Interviewer: The target is a lysozyme inhibitor LprI family protein from Sphingomonadaceae: MSRRAHVMLVVLVGTFVEPAMGGGVMSPYATERQLRQCLARPANASTAAQVECQAAAGKAYDRRMNLAYAALLRRLSGPAAEKLRVAQRAWLRFRNANSEAGRALFATRQGTIYSPIFAAGQIATVRDRAIVLETQLRILAVDD

The starting design is a 63-residue minibinder: MSEEDIDEVIEVLESMAKSDDISESEIKEAIEIVKEFLNDGDLSKKQTKTFAELAPKLEERLQ

Predicted structure:
Amino acid sequence: MSRRAHVMLVVLVGTFVEPAMGGGVMSPYATERQLRQCLARPANASTAAQVECQAAAGKAYDRRMNLAYAALLRRLSGPAAEKLRVAQRAWLRFRNANSEAGRALFATRQGTIYSPIFAAGQIATVRDRAIVLETQLRILAVDD
Amino acid sequence: MSEEDIDEVIEVLESMAKSDDISESEIKEAIEIVKEFLNDGDLSKKQTKTFAELAPKLEERLQ
Repeated sequence: MSRRAHVMLVVLVGTFVEPAMGGGVMSPYATERQLRQCLARPANASTAAQVECQAAAGKAYDRRMNLAYAALLRRLSGPAAEKLRVAQRAWLRFRNANSEAGRALFATRQGTIYSPIFAAGQIATVRDRAIVLETQLRILAVDD
Repeated sequence: MSEEDIDEVIEVLESMAKSDDISESEIKEAIEIVKEFLNDGDLSKKQTKTFAELAPKLEERLQ
């Protein structure tokens, strides 16, 4: 939160930028706010409902990441678009390998504790990538 | 834009069209991307058909 809160507070000063509380392309905090609201609902107090809140946030960050990626490919020149594609494929390979390593680690534990920390880490990885790509897209929009 | 770049965009948009929990703002962003690709004319006949078919699928998701 601290690094993103610092950047987000600075970026969202203007009145013509959509409010941080709204959904959509202009607010990098909207998905986190929706997650916190989902987790806080009394109807969602069970562990299963909490996992569903996390999964929904993960899907939302994945969609945000892919929409930003598609928009960047559209706006970049051929050589730059190719480098972005290579980077995105490398990131996907990293994410998949990291997920496998996490599953292998927790499979060595004979425990009832499947780690919510592992699940939250997976979501955070996708969130961070989505925000990087969305920031790059905003930079291109400024330079028009 | 390479054909591979366009194919990756198509995969993203097709996934959006099938998603059960996609938001209205995400659908609107996807539609804008489809319009941008259709307006520039860089597409093959096959790709143009694919984007043209995606637009109504996404618009159905708006209600």

How does it sit?

Designer: It has no reliable placement on the target, so its contacts are unknown. All structures and binding changes here are computed predictions, not measurements.

Interviewer: What does p.Glu8Trp do, in the binder's first helix?

Designer: It is predicted to be neutral. The large aromatic ring leaves the placement unsettled, and the starting design remains the current lead.

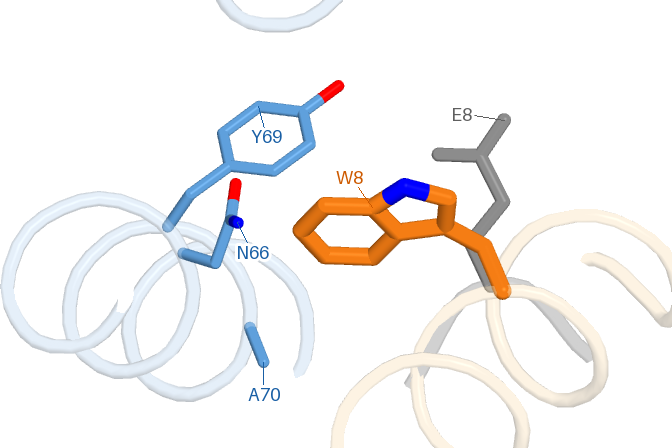
Binder p.Glu8Trp near target Asn66, Tyr69 and Ala70, with the old binder overlaid on the new pose, the old side chain gray, the new orange and target residues blue. The close-ups each come from a single predicted structure, whose polar contacts are dashed; a bond that most other predictions lack is treated as absent in the text.

Interviewer: And p.Asp40Asn, in the second helix?

Designer: Removing that charge is predicted to be deleterious. Neither version docks convincingly, so contacts cannot explain why.

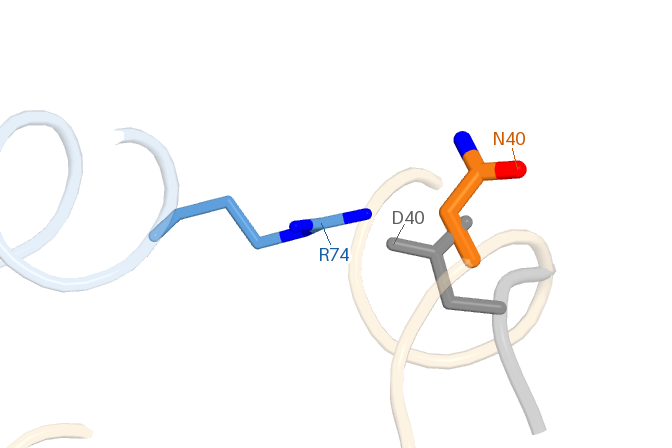
Binder p.Asp40Asn near target Arg74.

Interviewer: What about p.Asp21Leu, in the connecting loop?

Designer: The prediction is deleterious. Aspartate often suits turns, but without a dependable pose that explanation is a guess.

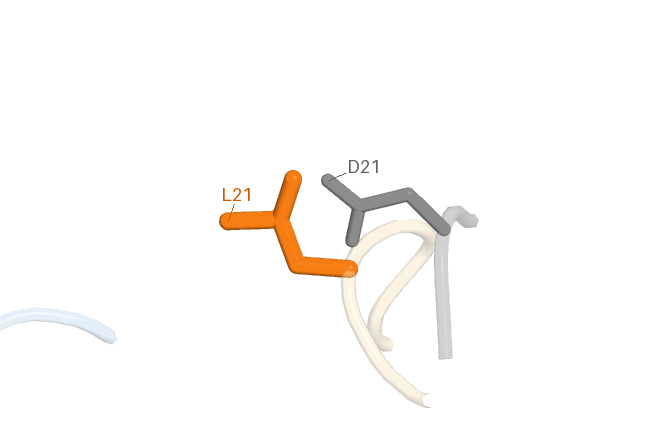
Binder p.Asp21Leu, with the old binder overlaid on the new pose and no target residue close enough to draw.

Interviewer: Does p.Glu4Trp, early in the first helix, matter?

Designer: Trading acid for aromatic bulk is predicted to be deleterious, with no trustworthy contacts to interpret.

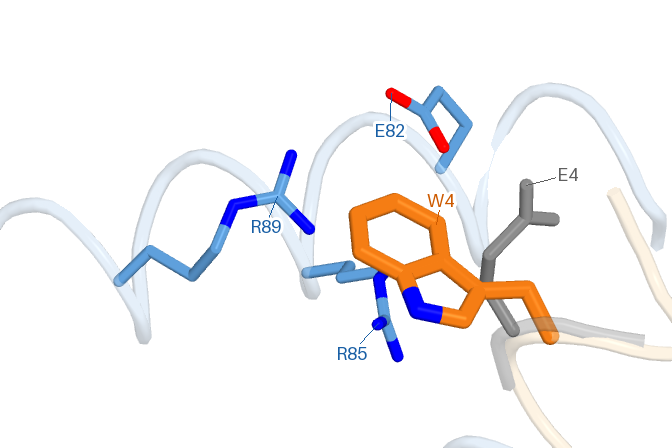
Binder p.Glu4Trp near target Glu82, Arg85 and Arg89.

Interviewer: How does p.Glu8Gln fare, keeping the shape without the charge?

Designer: It is predicted to be deleterious. The pose stays uncertain, and the starting design is still the current lead.

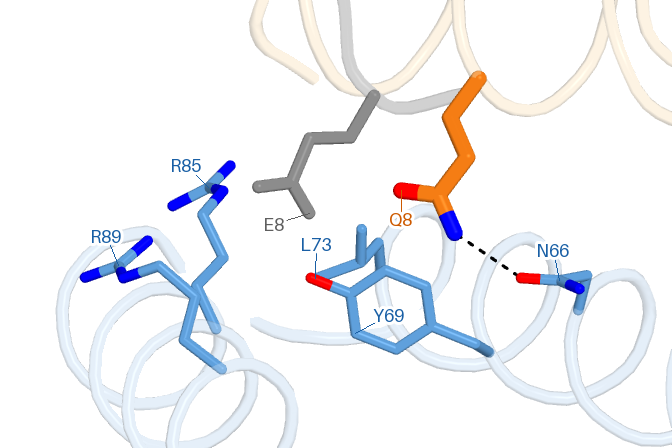
Binder p.Glu8Gln near target Tyr69, Arg85 and Arg89.

Interviewer: What about p.Met1Pro, at the binder's N-terminus?

Designer: This is predicted to be strongly beneficial and becomes the current lead. A defined pose emerges, with Pro1 against target Leu73. The rigid ring may tidy the start of the helix while offering a nonpolar surface, though that contact hardly explains so large a change.

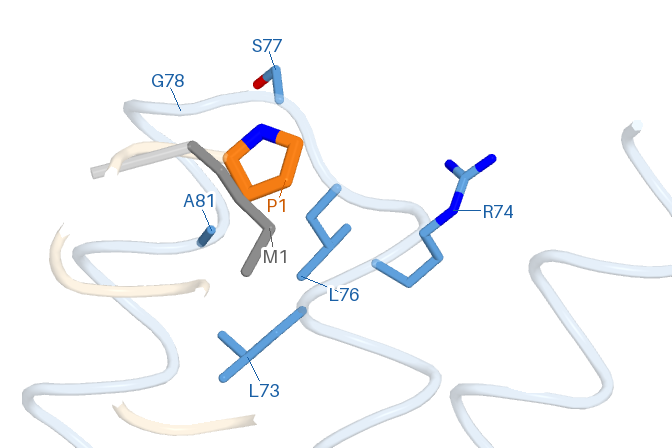
Binder p.Met1Pro near target Leu73, Arg74 and Ala81.

Interviewer: Now p.Glu8Lys. What does binder Glu8 touch in this pose?

Designer: It hydrogen-bonds to target Tyr69, rests against Arg85 and forms a salt bridge with Arg89. Reversing its charge is predicted to be strongly deleterious. Lysine only packs against Tyr69. Binder Ile33 gains target Leu67, but binder Glu4 loses its salt bridge to target Arg85, and binder Asp5 leaves target Ala81. A positive charge probably fits poorly between those arginines.

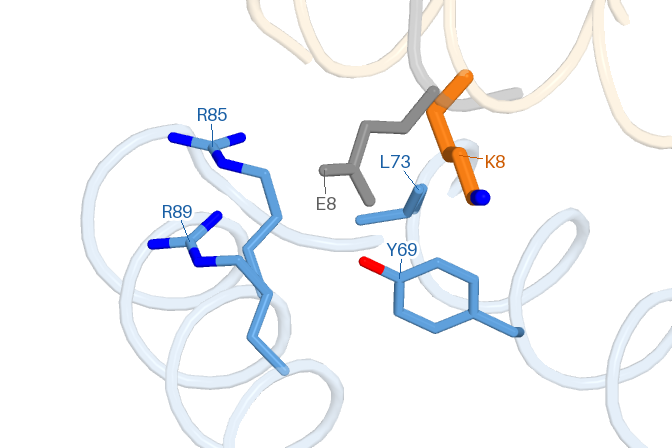
Binder p.Glu8Lys near target Tyr69, Arg85 and Arg89.

Interviewer: And p.Asp5Phe, in the same helix?

Designer: Binder Asp5 lies against target Leu73 and Ala81 and pairs with Arg85. The replacement is predicted to be strongly deleterious, and the pose becomes unreliable again. Losing the charge pair and adding bulk could both contribute.

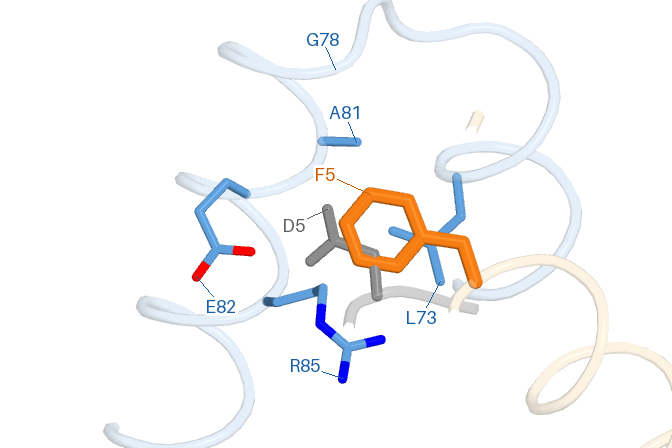
Binder p.Asp5Phe near target Leu73, Ala81 and Arg85.

Interviewer: What about p.Glu36Asp, where the second helix leans on target Arg74?

Designer: It is predicted to be beneficial and joins the current lead. Asp36 makes a backbone hydrogen bond with that arginine. The shorter acid may allow a closer approach while keeping a complementary charge.

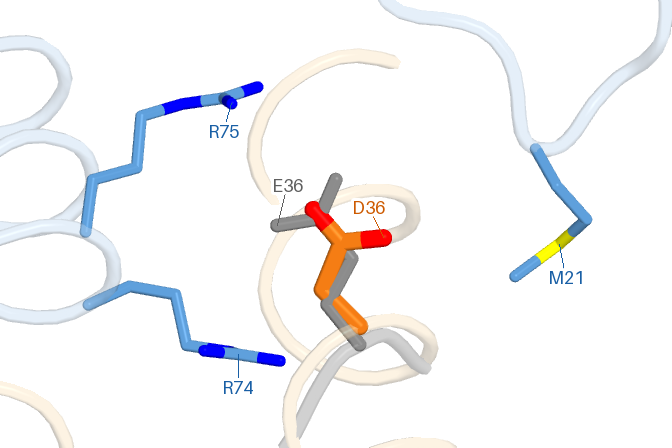
Binder p.Glu36Asp near target Arg74 and Arg75.

Interviewer: In the first helix, binder Met16 packs against target Arg63 and Leu67. What does p.Met16Leu do?

Designer: The prediction is beneficial, so the current lead takes it up. Leucine keeps the same partners and, being less flexible, may cost less to hold in place. Binder Glu8 gains packing with target Tyr69 and binder Ile33 with target Ala70, while binder Asp5 and Val12 lose target Leu73 and Ala70, respectively.

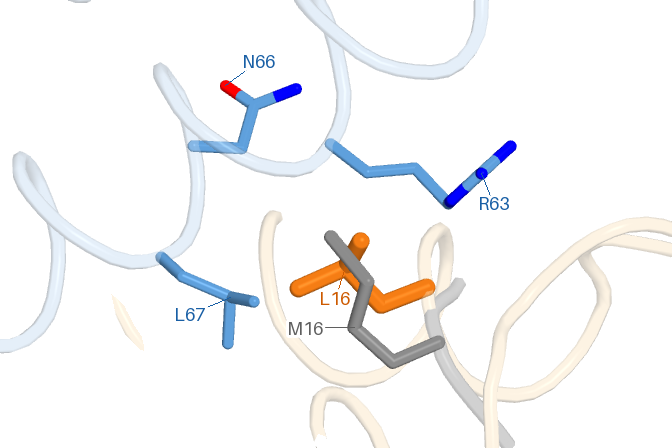
Binder p.Met16Leu near target Arg63, Asn66 and Leu67.

Interviewer: And p.Asp21Glu, where the loop makes a backbone hydrogen bond with target Arg63?

Designer: This design is predicted to be neutral and is not carried forward. Glutamate keeps that bond and adds a salt bridge to target Lys59, perhaps too exposed to water to count for much.

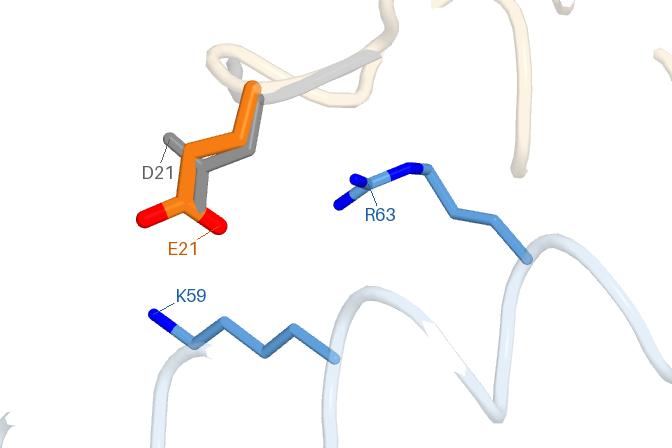
Binder p.Asp21Glu near target Lys59 and Arg63.

Interviewer: Binder Val12, midway along the first helix, touches target Asn66 and Tyr69. What about p.Val12Thr?

Designer: Despite the similar shape, threonine is predicted to be deleterious. It keeps Asn66 but loses Tyr69, although binder Leu16 gains target Asn66. A hydroxyl probably serves less well than a methyl against the aromatic ring.

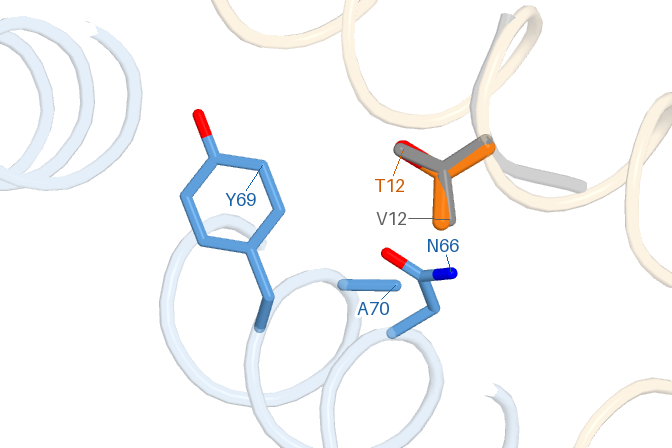
Binder p.Val12Thr near target Asn66, Tyr69 and Ala70.

Interviewer: How does p.Glu4Arg fare?

Designer: In the current lead, binder Glu4 simply rests against target Arg85. The replacement is predicted to be neutral and is set aside. Arginine keeps the packing despite bringing like charges together, possibly because long side chains at the rim can turn their tips toward water.

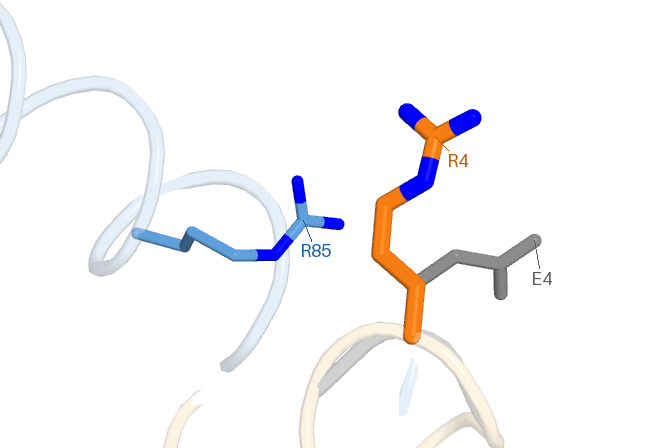
Binder p.Glu4Arg near target Arg85.

Interviewer: And p.Glu29Asp, where the second helix meets target Leu67?

Designer: Shortening this acid is predicted to be neutral, leaving the current lead unchanged. Aspartate still touches the leucine, so the extra length seems unimportant.

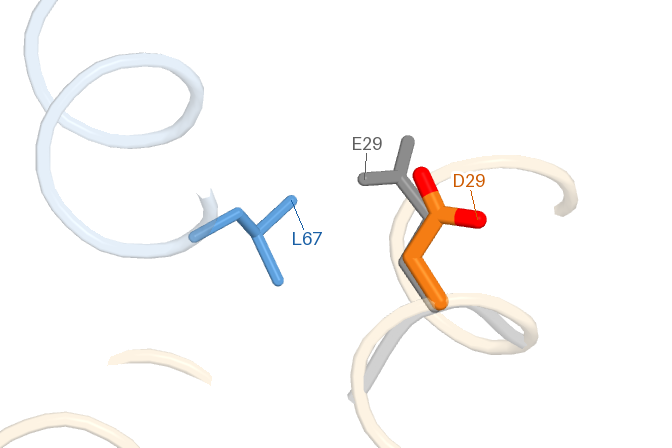
Binder p.Glu29Asp near target Leu67.

Interviewer: What does p.Val12Ser do to valine's contact with target Asn66 and Tyr69?

Designer: Serine is predicted to be strongly deleterious. As with threonine, only Asn66 remains, and binder Leu16 also reaches it. Binder Pro1 additionally loses target Leu73. The trend from valine through threonine to serine suggests that nonpolar bulk matters here.

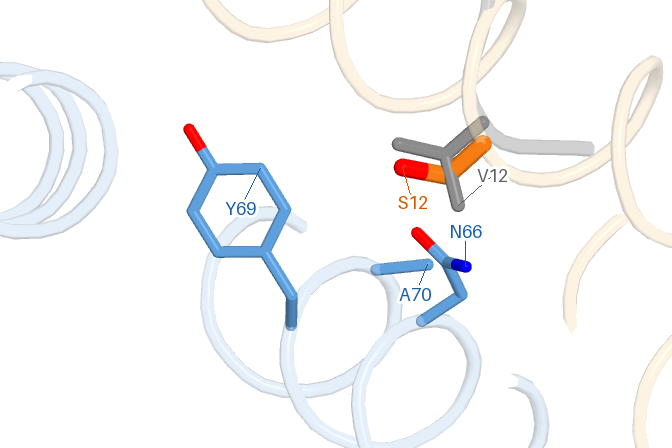
Binder p.Val12Ser near target Asn66, Tyr69 and Ala70.

Interviewer: In the first helix, binder Val9 sits against target Ala70 and Leu73. What about p.Val9Ala?

Designer: It is predicted to be beneficial and enters the current lead. Alanine keeps only Leu73, but binder Leu13, Leu16 and Ile33 gain target Ala70, Asn66 and Leu67, respectively. The smaller side chain may let the helices settle closer, and alanine also favors helical structure.

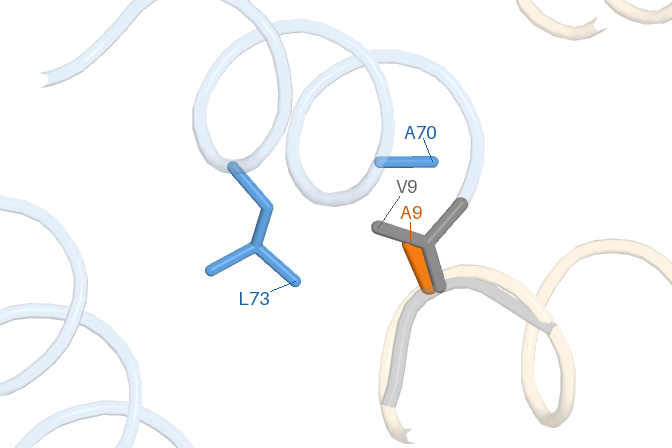
Binder p.Val9Ala near target Ala70 and Leu73.

Interviewer: And p.Glu8Leu?

Designer: Binder Glu8 now packs against target Tyr69, Leu73 and Arg85, with its hydrogen bond to Tyr69 and salt bridge to Arg89. Leucine is predicted to be deleterious. It preserves the packing but loses the polar bonds, and binder Glu4 picking up target Arg85 and Arg89 apparently does not compensate. The carboxylate seems valuable in this pose; tryptophan's neutral result came before any pose was established.

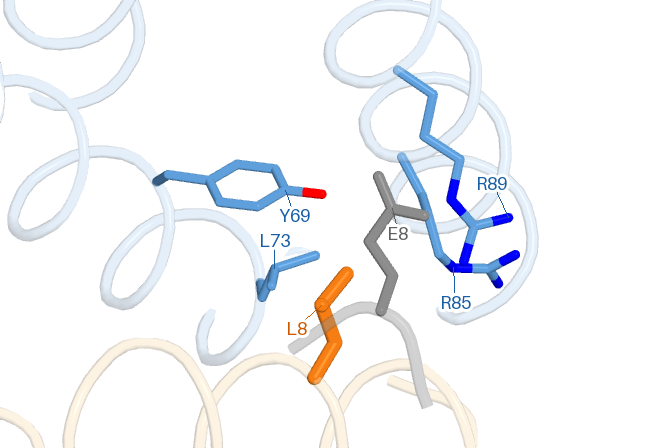
Binder p.Glu8Leu near target Tyr69, Leu73, Arg85 and Arg89.

Interviewer: Which design is best overall?

Designer: The one combining p.Met1Pro, p.Val9Ala, p.Met16Leu and p.Glu36Asp: PSEEDIDEAIEVLESLAKSDDISESEIKEAIEIVKDFLNDGDLSKKQTKTFAELAPKLEERLQ

Its predicted binding is far better than the starting design's, and its interface is modelled with confidence.

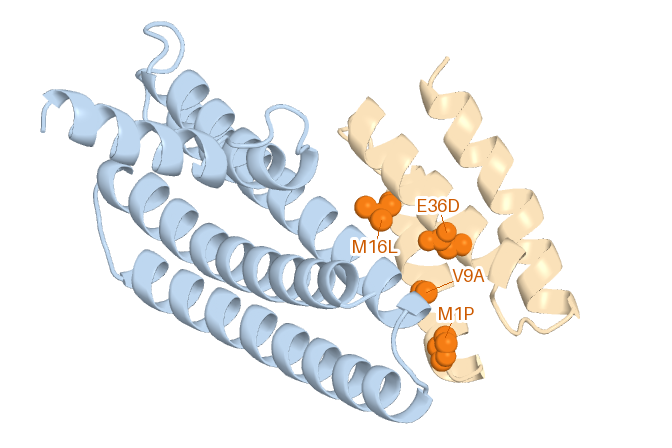
The final complex, with the target pale blue, the binder pale orange and side chains that differ from the start as orange spheres.

Interviewer: What does this target want from a binder?

Designer: The predictions favor a nonpolar center bordered by acids. On the binder, that center has proline at position 1 and a small alanine at 9 against target Leu73, valine at 12 against target Tyr69, and leucine at 16 against target Arg63, Asn66 and Leu67. Binder Leu13 and Ile33 cover target Ala70.

Around it, binder Asp5 pairs with target Arg85, and binder Glu8 with target Arg89 and Tyr69. Binder Asp36 and Asp40 engage target Arg74, while binder Asp21 and Glu26 meet target Lys59 and Arg63. Binder positions 21 and 29 accept either acid, and position 4 tolerates arginine.

The predictions argue against a positive charge or loss of the acid at binder position 8, aromatic bulk at 5, and small polar side chains at 12.